Mutating a minibinder against an actinomycete cupin protein

The binding site on this cupin type-2 domain-containing protein from Actinomycetes is largely nonpolar. Its strands present valine, leucine, alanine and tryptophan side chains, and the neighbouring loops add prolines and an isoleucine. A binder has to cover this uneven, greasy surface while accommodating the polar groups scattered through it. The starting design is a helical minibinder of 65 residues.

Target sequence: MAARTPLITRIRISAAHASEEFGMSCQRLIPWQSQEAADEPPIGAMACFLPAGTDSEPDCHDQDEVMVILSGSGTLRLAGEVTDFTVGDLLALPRNDEHVVSNPTGEPLSWISLYWPLHEPKGGPAA

Starting binder sequence: SKKEKIKKYFLLVLDIIVIVIMLNKGKYDVSEPIKKARKELEKMLDAGIIPTARELMDIAEKYTQ

Computed backbone of the complex, before any changes:
Amino acid sequence: MAARTPLITRIRISAAHASEEFGMSCQRLIPWQSQEAADEPPIGAMACFLPAGTDSEPDCHDQDEVMVILSGSGTLRLAGEVTDFTVGDLLALPRNDEHVVSNPTGEPLSWISLYWPLHEPKGGPAA
Amino acid sequence: SKKEKIKKYFLLVLDIIVIVIMLNKGKYDVSEPIKKARKELEKMLDAGIIPTARELMDIAEKYTQ
């Protein structure tokens, strides 16, 4: 029997669908897994998960980023500044500054990162 | 086209930011804030300018007071 198109379309955002990147679990959302390479979007999106009591690896990229905090609380260290955040917060991260996300709490932390351009430019801007 | 795709995705990102800000304020009528924020971002994108994350956040905050 051919598979039927379901009446309810569901995409579950979950650590179970994530792969390990940057010392944390990330699930790619944009580009979507079925998206053909010739139709690449100009931005990317990932759902990111950081277990209780852990920090991400330091990350620095030639891409602007916005974090949307989905659950939990934590801290962002960026360019020597530390900012606390909690569910519902939005964080704007400028490109080419090193950042570390930390979850010092006893609960899981999750967020969506939206970033652009999709691929880091070759050669990148001078710092 | 590439320009139409860029506009589509950045307007989507802006919509998400405006909605999150409005919901955090307990406000659910997001139509006017979105309309105004989109208009400002479209001017920027039509001029070929890609916003930084700060600029995008600033646009959203401006219309979600």

All structures and effects on binding described here are computational predictions, not measurements. Each variant is made from the running best and compared with it. Mutations are always in the binder, and target residues are identified as such.

The first variant is I17E/V20W/M57W. In helix 1, I17 rests against target V66 and L90, and V20 against the same leucine. In helix 3, M57 covers target L90, L91 and A92. The predicted effect is a large impairment, and the binder can no longer be placed reliably. A charge and two bulky rings may be too much for this nonpolar patch, though their effects cannot be separated. The starting design stays.

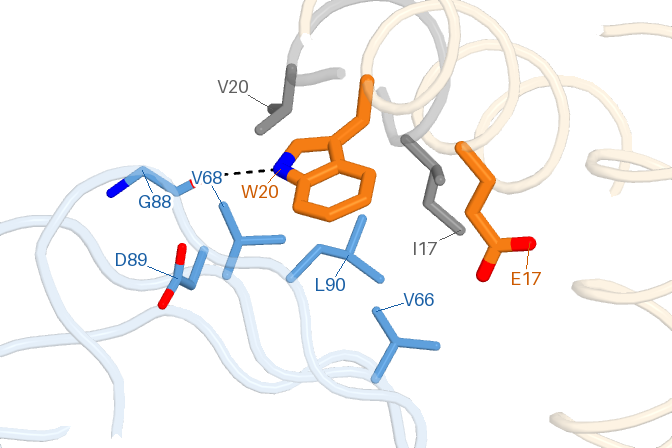
V20W and I17E near target V66, V68, G88, D89 and L90, with old side chains in gray, new ones in orange and target residues in blue. Only one of the repeated predictions is pictured each time, with dashes for its possible hydrogen bonds; the discussion ignores those that don't recur across predictions.

A53I enlarges a helix 3 alanine that sits against target D64, A92 and W116 and hydrogen bonds through its backbone to that aspartate. The computed verdict is reduced binding, so alanine stays. Isoleucine keeps these contacts and adds target V66 and P94, while binder V13 reaches target W116. However, binder I17, I21 and N24 all lose contacts, suggesting that the extra bulk shifts how helix 1 sits.

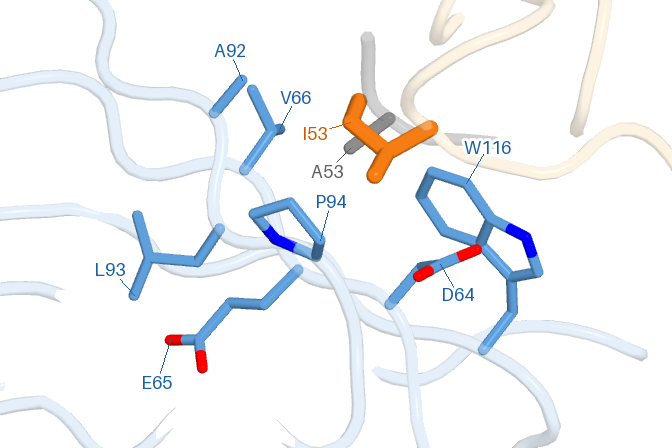
A53I among target D64, V66, A92, P94 and W116.

I34K puts lysine at a helix 2 position that has no lasting contact with the target. Scoring it predicts much better binding, and it becomes the running best. The lysine also stays off the target. Elsewhere, binder I16 picks up target L114 and binder I17 leaves target L90. These small shifts do not explain the gain, although lysine may suit the binder's own surface or fold better.

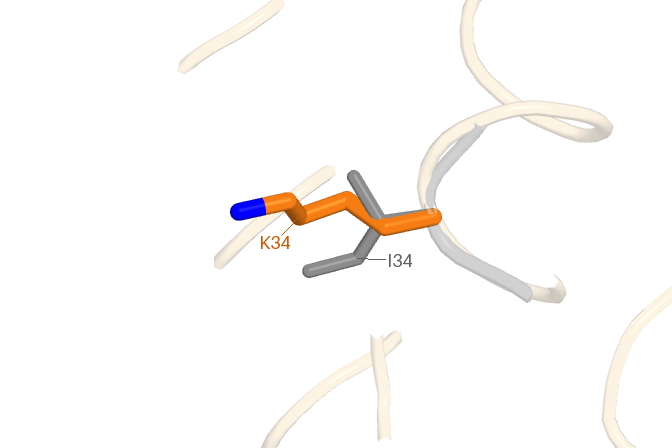
I34K, with no target residue near enough to draw.

K5I/K34I restores isoleucine at position 34 and replaces a helix 1 lysine. That lysine, K5, forms a salt bridge with target D39, hydrogen bonds to the backbone of target E40 and leans on target P42. Predicted binding comes out far weaker than for the running best, and the pair is dropped. I5 only grazes target P42, and I34 stays out of contact. Binder Y9 gains target I30, and the earlier shifts at I16 and I17 reverse. Undoing I34K could account for the loss without any contribution from position 5.

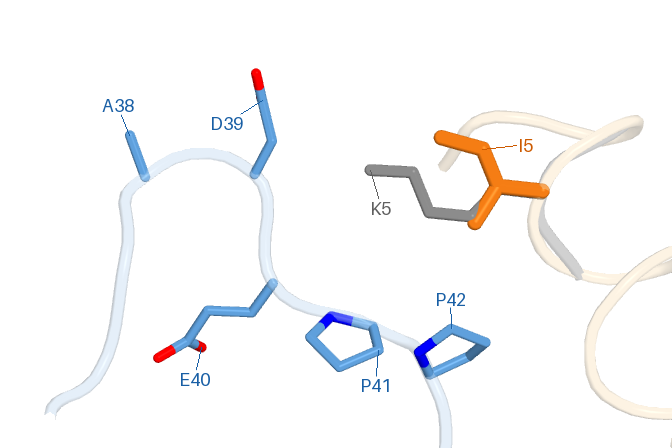
K5I beside the target stretch from A38 to P42.

K5T/R54H removes the same lysine from target D39, E40 and P42, and replaces a helix 3 arginine that just brushes target A92. The modelled grip tightens, making this the running best. T5 hardly reaches target P42, but H54 settles against target A92 and P94, and binder Y9 gains target I30. The ring's packing is a plausible reason, though neither mutation is tested alone. The salt bridge appears dispensable.

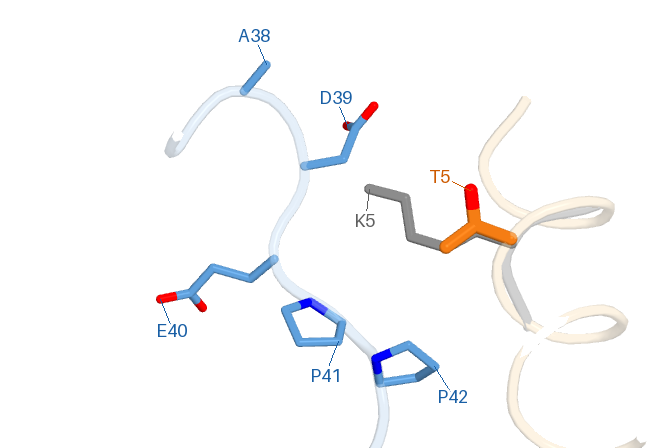
K5T beside target A38, D39, E40, P41 and P42.

I17Y puts an aromatic ring where isoleucine meets target V66 and L90 in the running best. A large impairment is expected, and I17 is retained. No dependable bound arrangement emerges. Tyrosine may be too long and rigid for the space between helix and strands, or its hydroxyl may be buried without a partner.

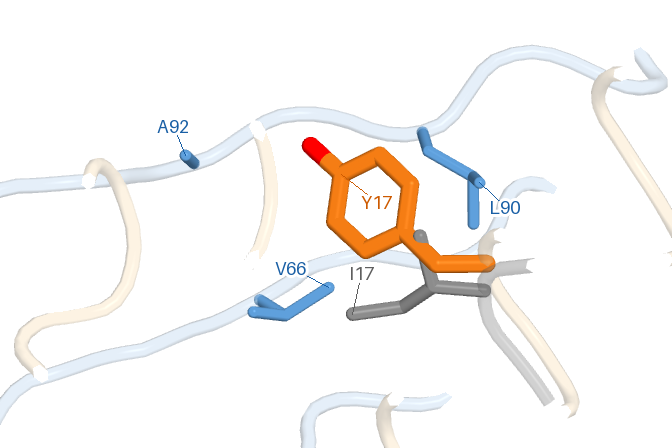
I17Y near target V66, L90 and A92.

I6L swaps the helix 1 isoleucine lying against target P42 for its isomer. The verdict is a predicted reduction in binding, and the mutation is left behind. Leucine makes only glancing contact with the proline, so moving the side chain's branch point probably loosens the local fit.

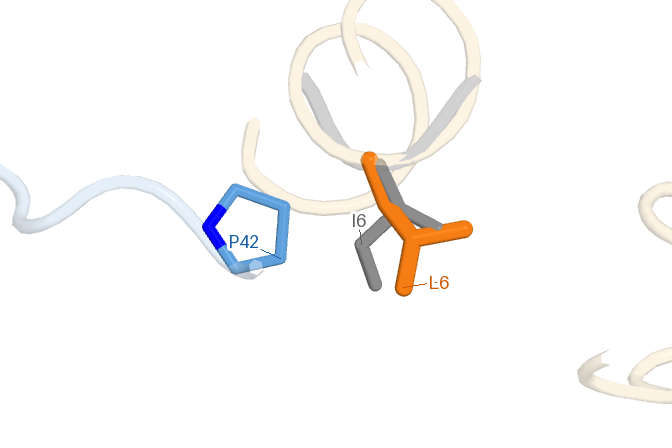
I6L next to target P42.

P51A replaces a loop proline whose backbone hydrogen bonds to target W116. The computation suggests much poorer binding, so proline stays. Alanine preserves the hydrogen bond, while binder M57 loses target L91. That is little change for so large an effect. Because proline restricts backbone rotation, it may help hold the loop and helix 3 in position.

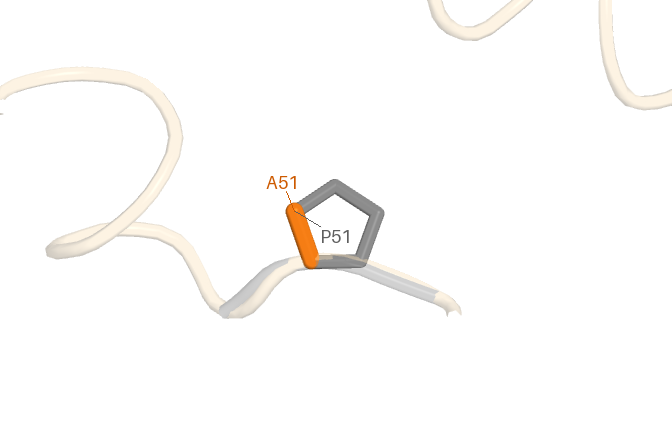
P51A, with no target residue within drawing range.

N24D changes a helix 1 asparagine that hydrogen bonds to the backbone of target G88. Modelled binding comes out much weaker than for the running best, which is kept. D24 has no persistent contact with the target. Aspartate has nearly the same shape as asparagine but is charged and lacks the amide hydrogens, so the likely cause is the loss of a donor for a backbone carbonyl.

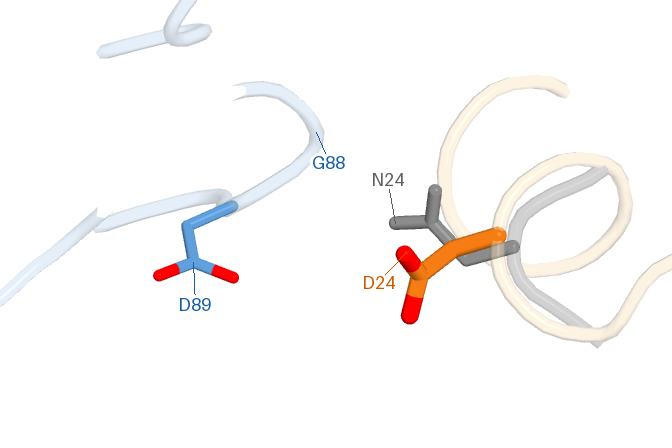
N24D beside target G88 and D89.

I50R/H54Y/M57H alters the loop and helix 3. I50 skims target W116, H54 lies on target A92 and P94, and M57 spans target L90 to A92. The predicted grip loosens greatly, and none of the mutations is kept. R50 is out of contact, Y54 retains the histidine's partners, and H57 only brushes target L90 and A92. Binder I17 and I21 lose packing, while V13 gains target I43. Trading flexible, nonpolar methionine for a polar ring may be responsible, but that change is not isolated.

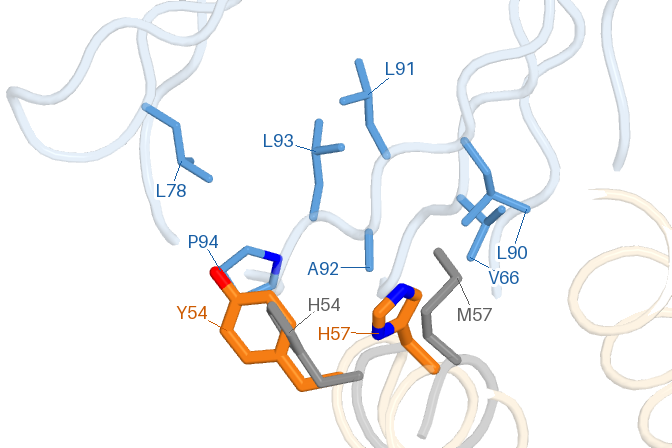
M57H and H54Y near target V66, L78 and L90 through P94.

In I6P/F10R/H54R, the outgoing I6 touches target P42, F10 touches target I43 and W116, and H54 touches target A92 and P94. The computed result is a severe impairment with no reliable placement, and the running best stands. Proline could distort helix 1, arginine at position 10 brings charge to a nonpolar patch, and the ring at position 54 is gone. Any of these might contribute.

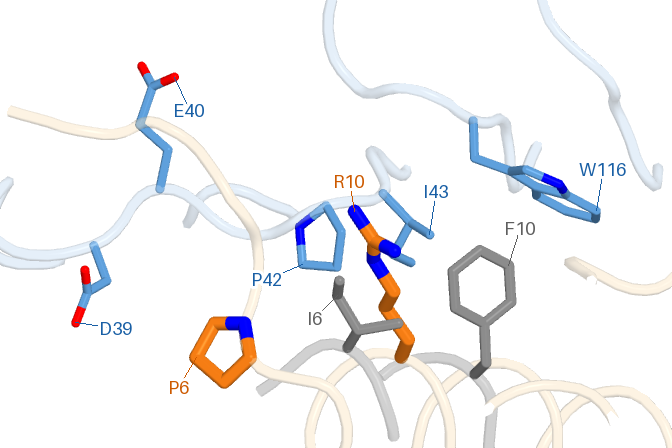
F10R and I6P laid onto the earlier design's pose, near target D39, E40, P42, I43 and W116.

Y9M/H54Y/M57W replaces the helix 1 tyrosine that lies across target I30, P41, P42 and I43, along with the helix 3 pair covering target L90 to A92 and P94. The modelled verdict is greatly reduced binding, and the variant is set aside. Its position on the target is too uncertain to assign contacts. Losing the broad ring at position 9 and crowding position 57 are both plausible causes.

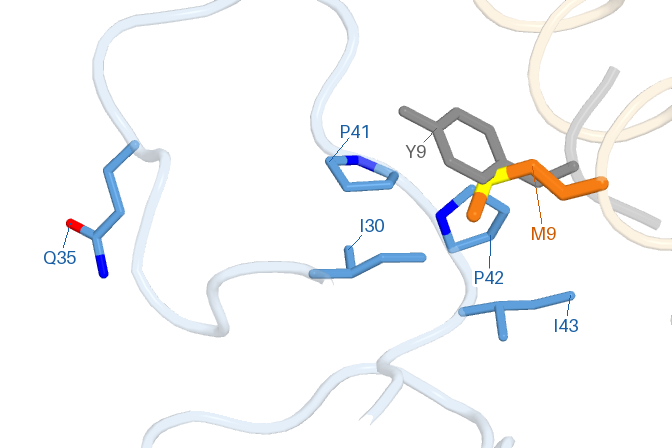
Y9M among target I30, Q35, P41, P42 and I43.

F10I exchanges the ring that meets target I43 and W116 for a smaller, branched side chain. Scoring it predicts far poorer binding, so F10 remains. The binder finds no convincing position on the target. Nonpolar character alone seems insufficient here, perhaps because it takes the reach and flat face of phenylalanine to span the target's loop and strand.

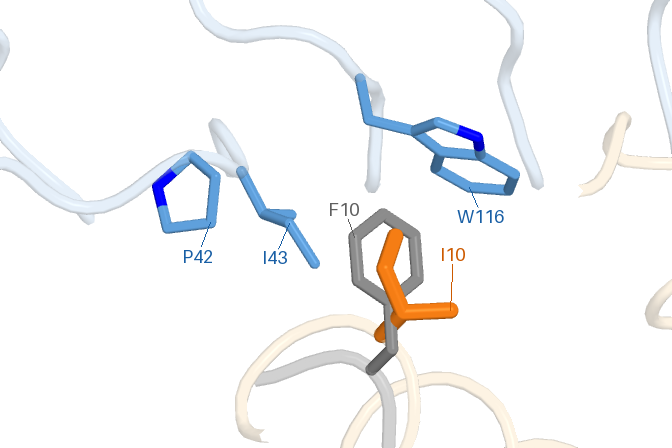
F10I near target P42, I43 and W116.

I6T puts a small polar residue in place of the isoleucine on target P42. Computed binding comes out far weaker than for the running best, and the variant is dropped. Threonine scarcely touches the proline. As with leucine, lost packing may be the cost in this sequence background.

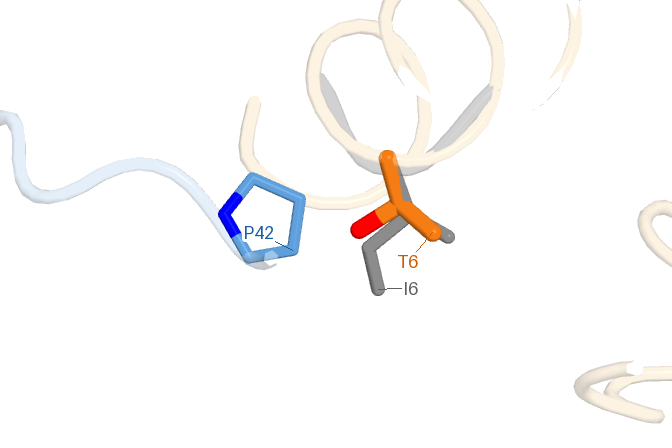
I6T next to target P42.

I6T/L23R/K35R combines that same change beside target P42 with mutations at L23 in helix 1 and K35 in helix 2, neither of which steadily touches the target. The predicted grip tightens, and all three mutations enter the running best. T6 still only grazes the proline, and neither arginine engages the target, so the contacts do not explain the reversal. One or both arginines apparently offset the threonine, perhaps by changing the binder's surface charge or helix stability.

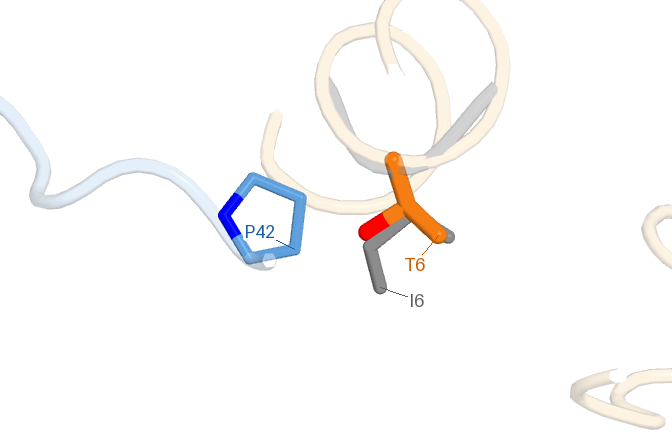
I6T, as part of the triple mutation, beside target P42.

T5M/F10L/V20F lies entirely in helix 1, where T5 brushes target P42, F10 meets target I43 and W116, and V20 rests on target L90. The prediction is a large impairment, and the running best is unchanged. M5 and T6 now both sit against target P42, and F20 adds target V68, but L10 keeps only target W116. The lost reach at position 10 may outweigh the added packing, although the other mutations could also hurt.

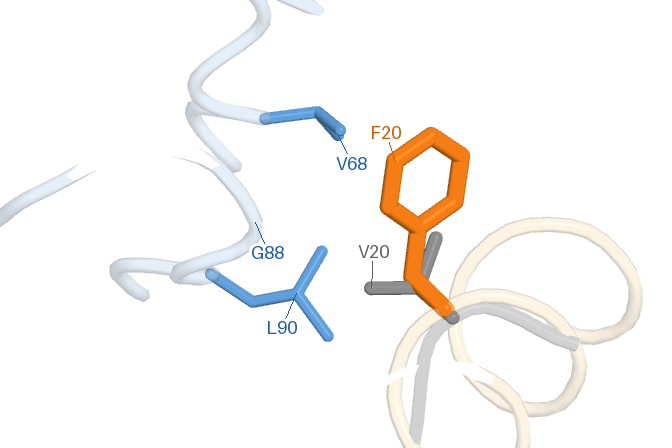
V20F near target V68, G88 and L90.

F10I/H54Y changes the phenylalanine on target I43 and W116 and the histidine on target A92 and P94. The computed verdict is sharply reduced binding, and neither mutation is adopted. Y54 keeps the histidine's contacts, whereas I10 holds target W116 but misses target I43. Binder Y9 loses target I30, while T6 and I16 gain target P42 and L114, respectively. Given its earlier result alone, F10I is the likelier cause.

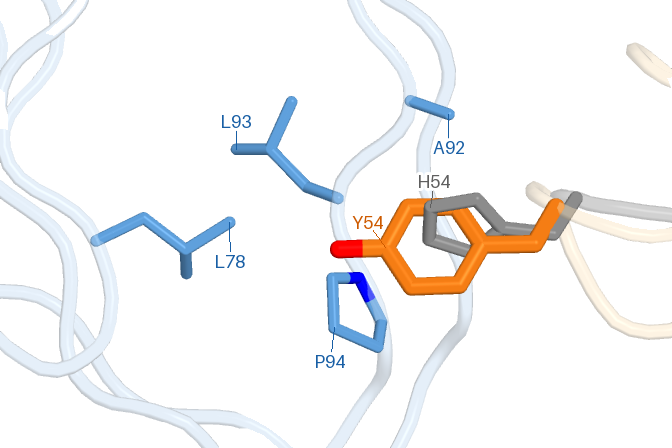
H54Y beside target L78, A92, L93 and P94.

A53I is tried on the current running best, where alanine still nestles against target D64, A92 and W116. The modelling suggests much poorer binding, and alanine is kept. Isoleucine again preserves the backbone hydrogen bond and adds target V66 and P94. Meanwhile binder I21 loses target L90, N24 loses its bond to target G88, and H54 loses target A92. In both backgrounds, the larger side chain seems to prop other parts of the interface open.

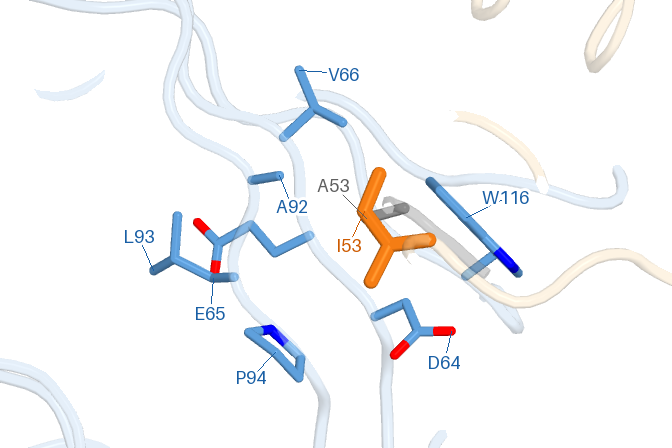
A53I surrounded by target D64, E65, V66, A92, L93, P94 and W116.

The best design overall carries K5T/I6T/L23R/I34K/K35R/R54H. It is predicted to bind far better than the starting design, and its interface is modelled with confidence.

Final binder sequence: SKKETTKKYFLLVLDIIVIVIMRNKGKYDVSEPKRKARKELEKMLDAGIIPTAHELMDIAEKYTQ

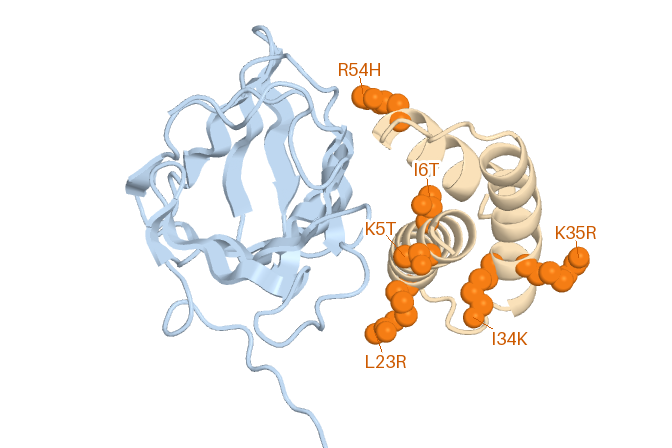
The final complex, with the target in pale blue, the binder in pale orange and side chains that differ from the start as orange spheres.

The predictions favor a binder whose nonpolar side chains closely match the space this target offers. On helix 1, that means aromatic rings at Y9, over target I30 and P41 to I43, and at F10, between target I43 and W116. The evidence is firmer for F10, which is also mutated alone. Further along, the favored design has aliphatic side chains, with I17 on target V66 and V20 and I21 on target L90, followed by an amide at N24 that bonds to the backbone of target G88.

In the loop and helix 3, the predictions favor proline at position 51 and a small alanine at position 53, whose backbones bond to target W116 and D64, respectively. L56 adds nonpolar packing on target W116, the H54 ring covers target A92 and P94, and flexible M57 lies over target L90 and A92. Away from the interface, lysine is favored at position 34, as is the combination of arginines at positions 23 and 35.

The predictions argue against extra bulk at position 53, tyrosine at 17, an aliphatic replacement at 10, aspartate at 24 and alanine at 51. Rings at position 57 also fare poorly, though only tested alongside other mutations, and giving up I6 is tolerated only together with the added arginines. Added contacts alone are a poor guide on this target, where the favored designs keep the central packing and the backbone hydrogen bonds in place.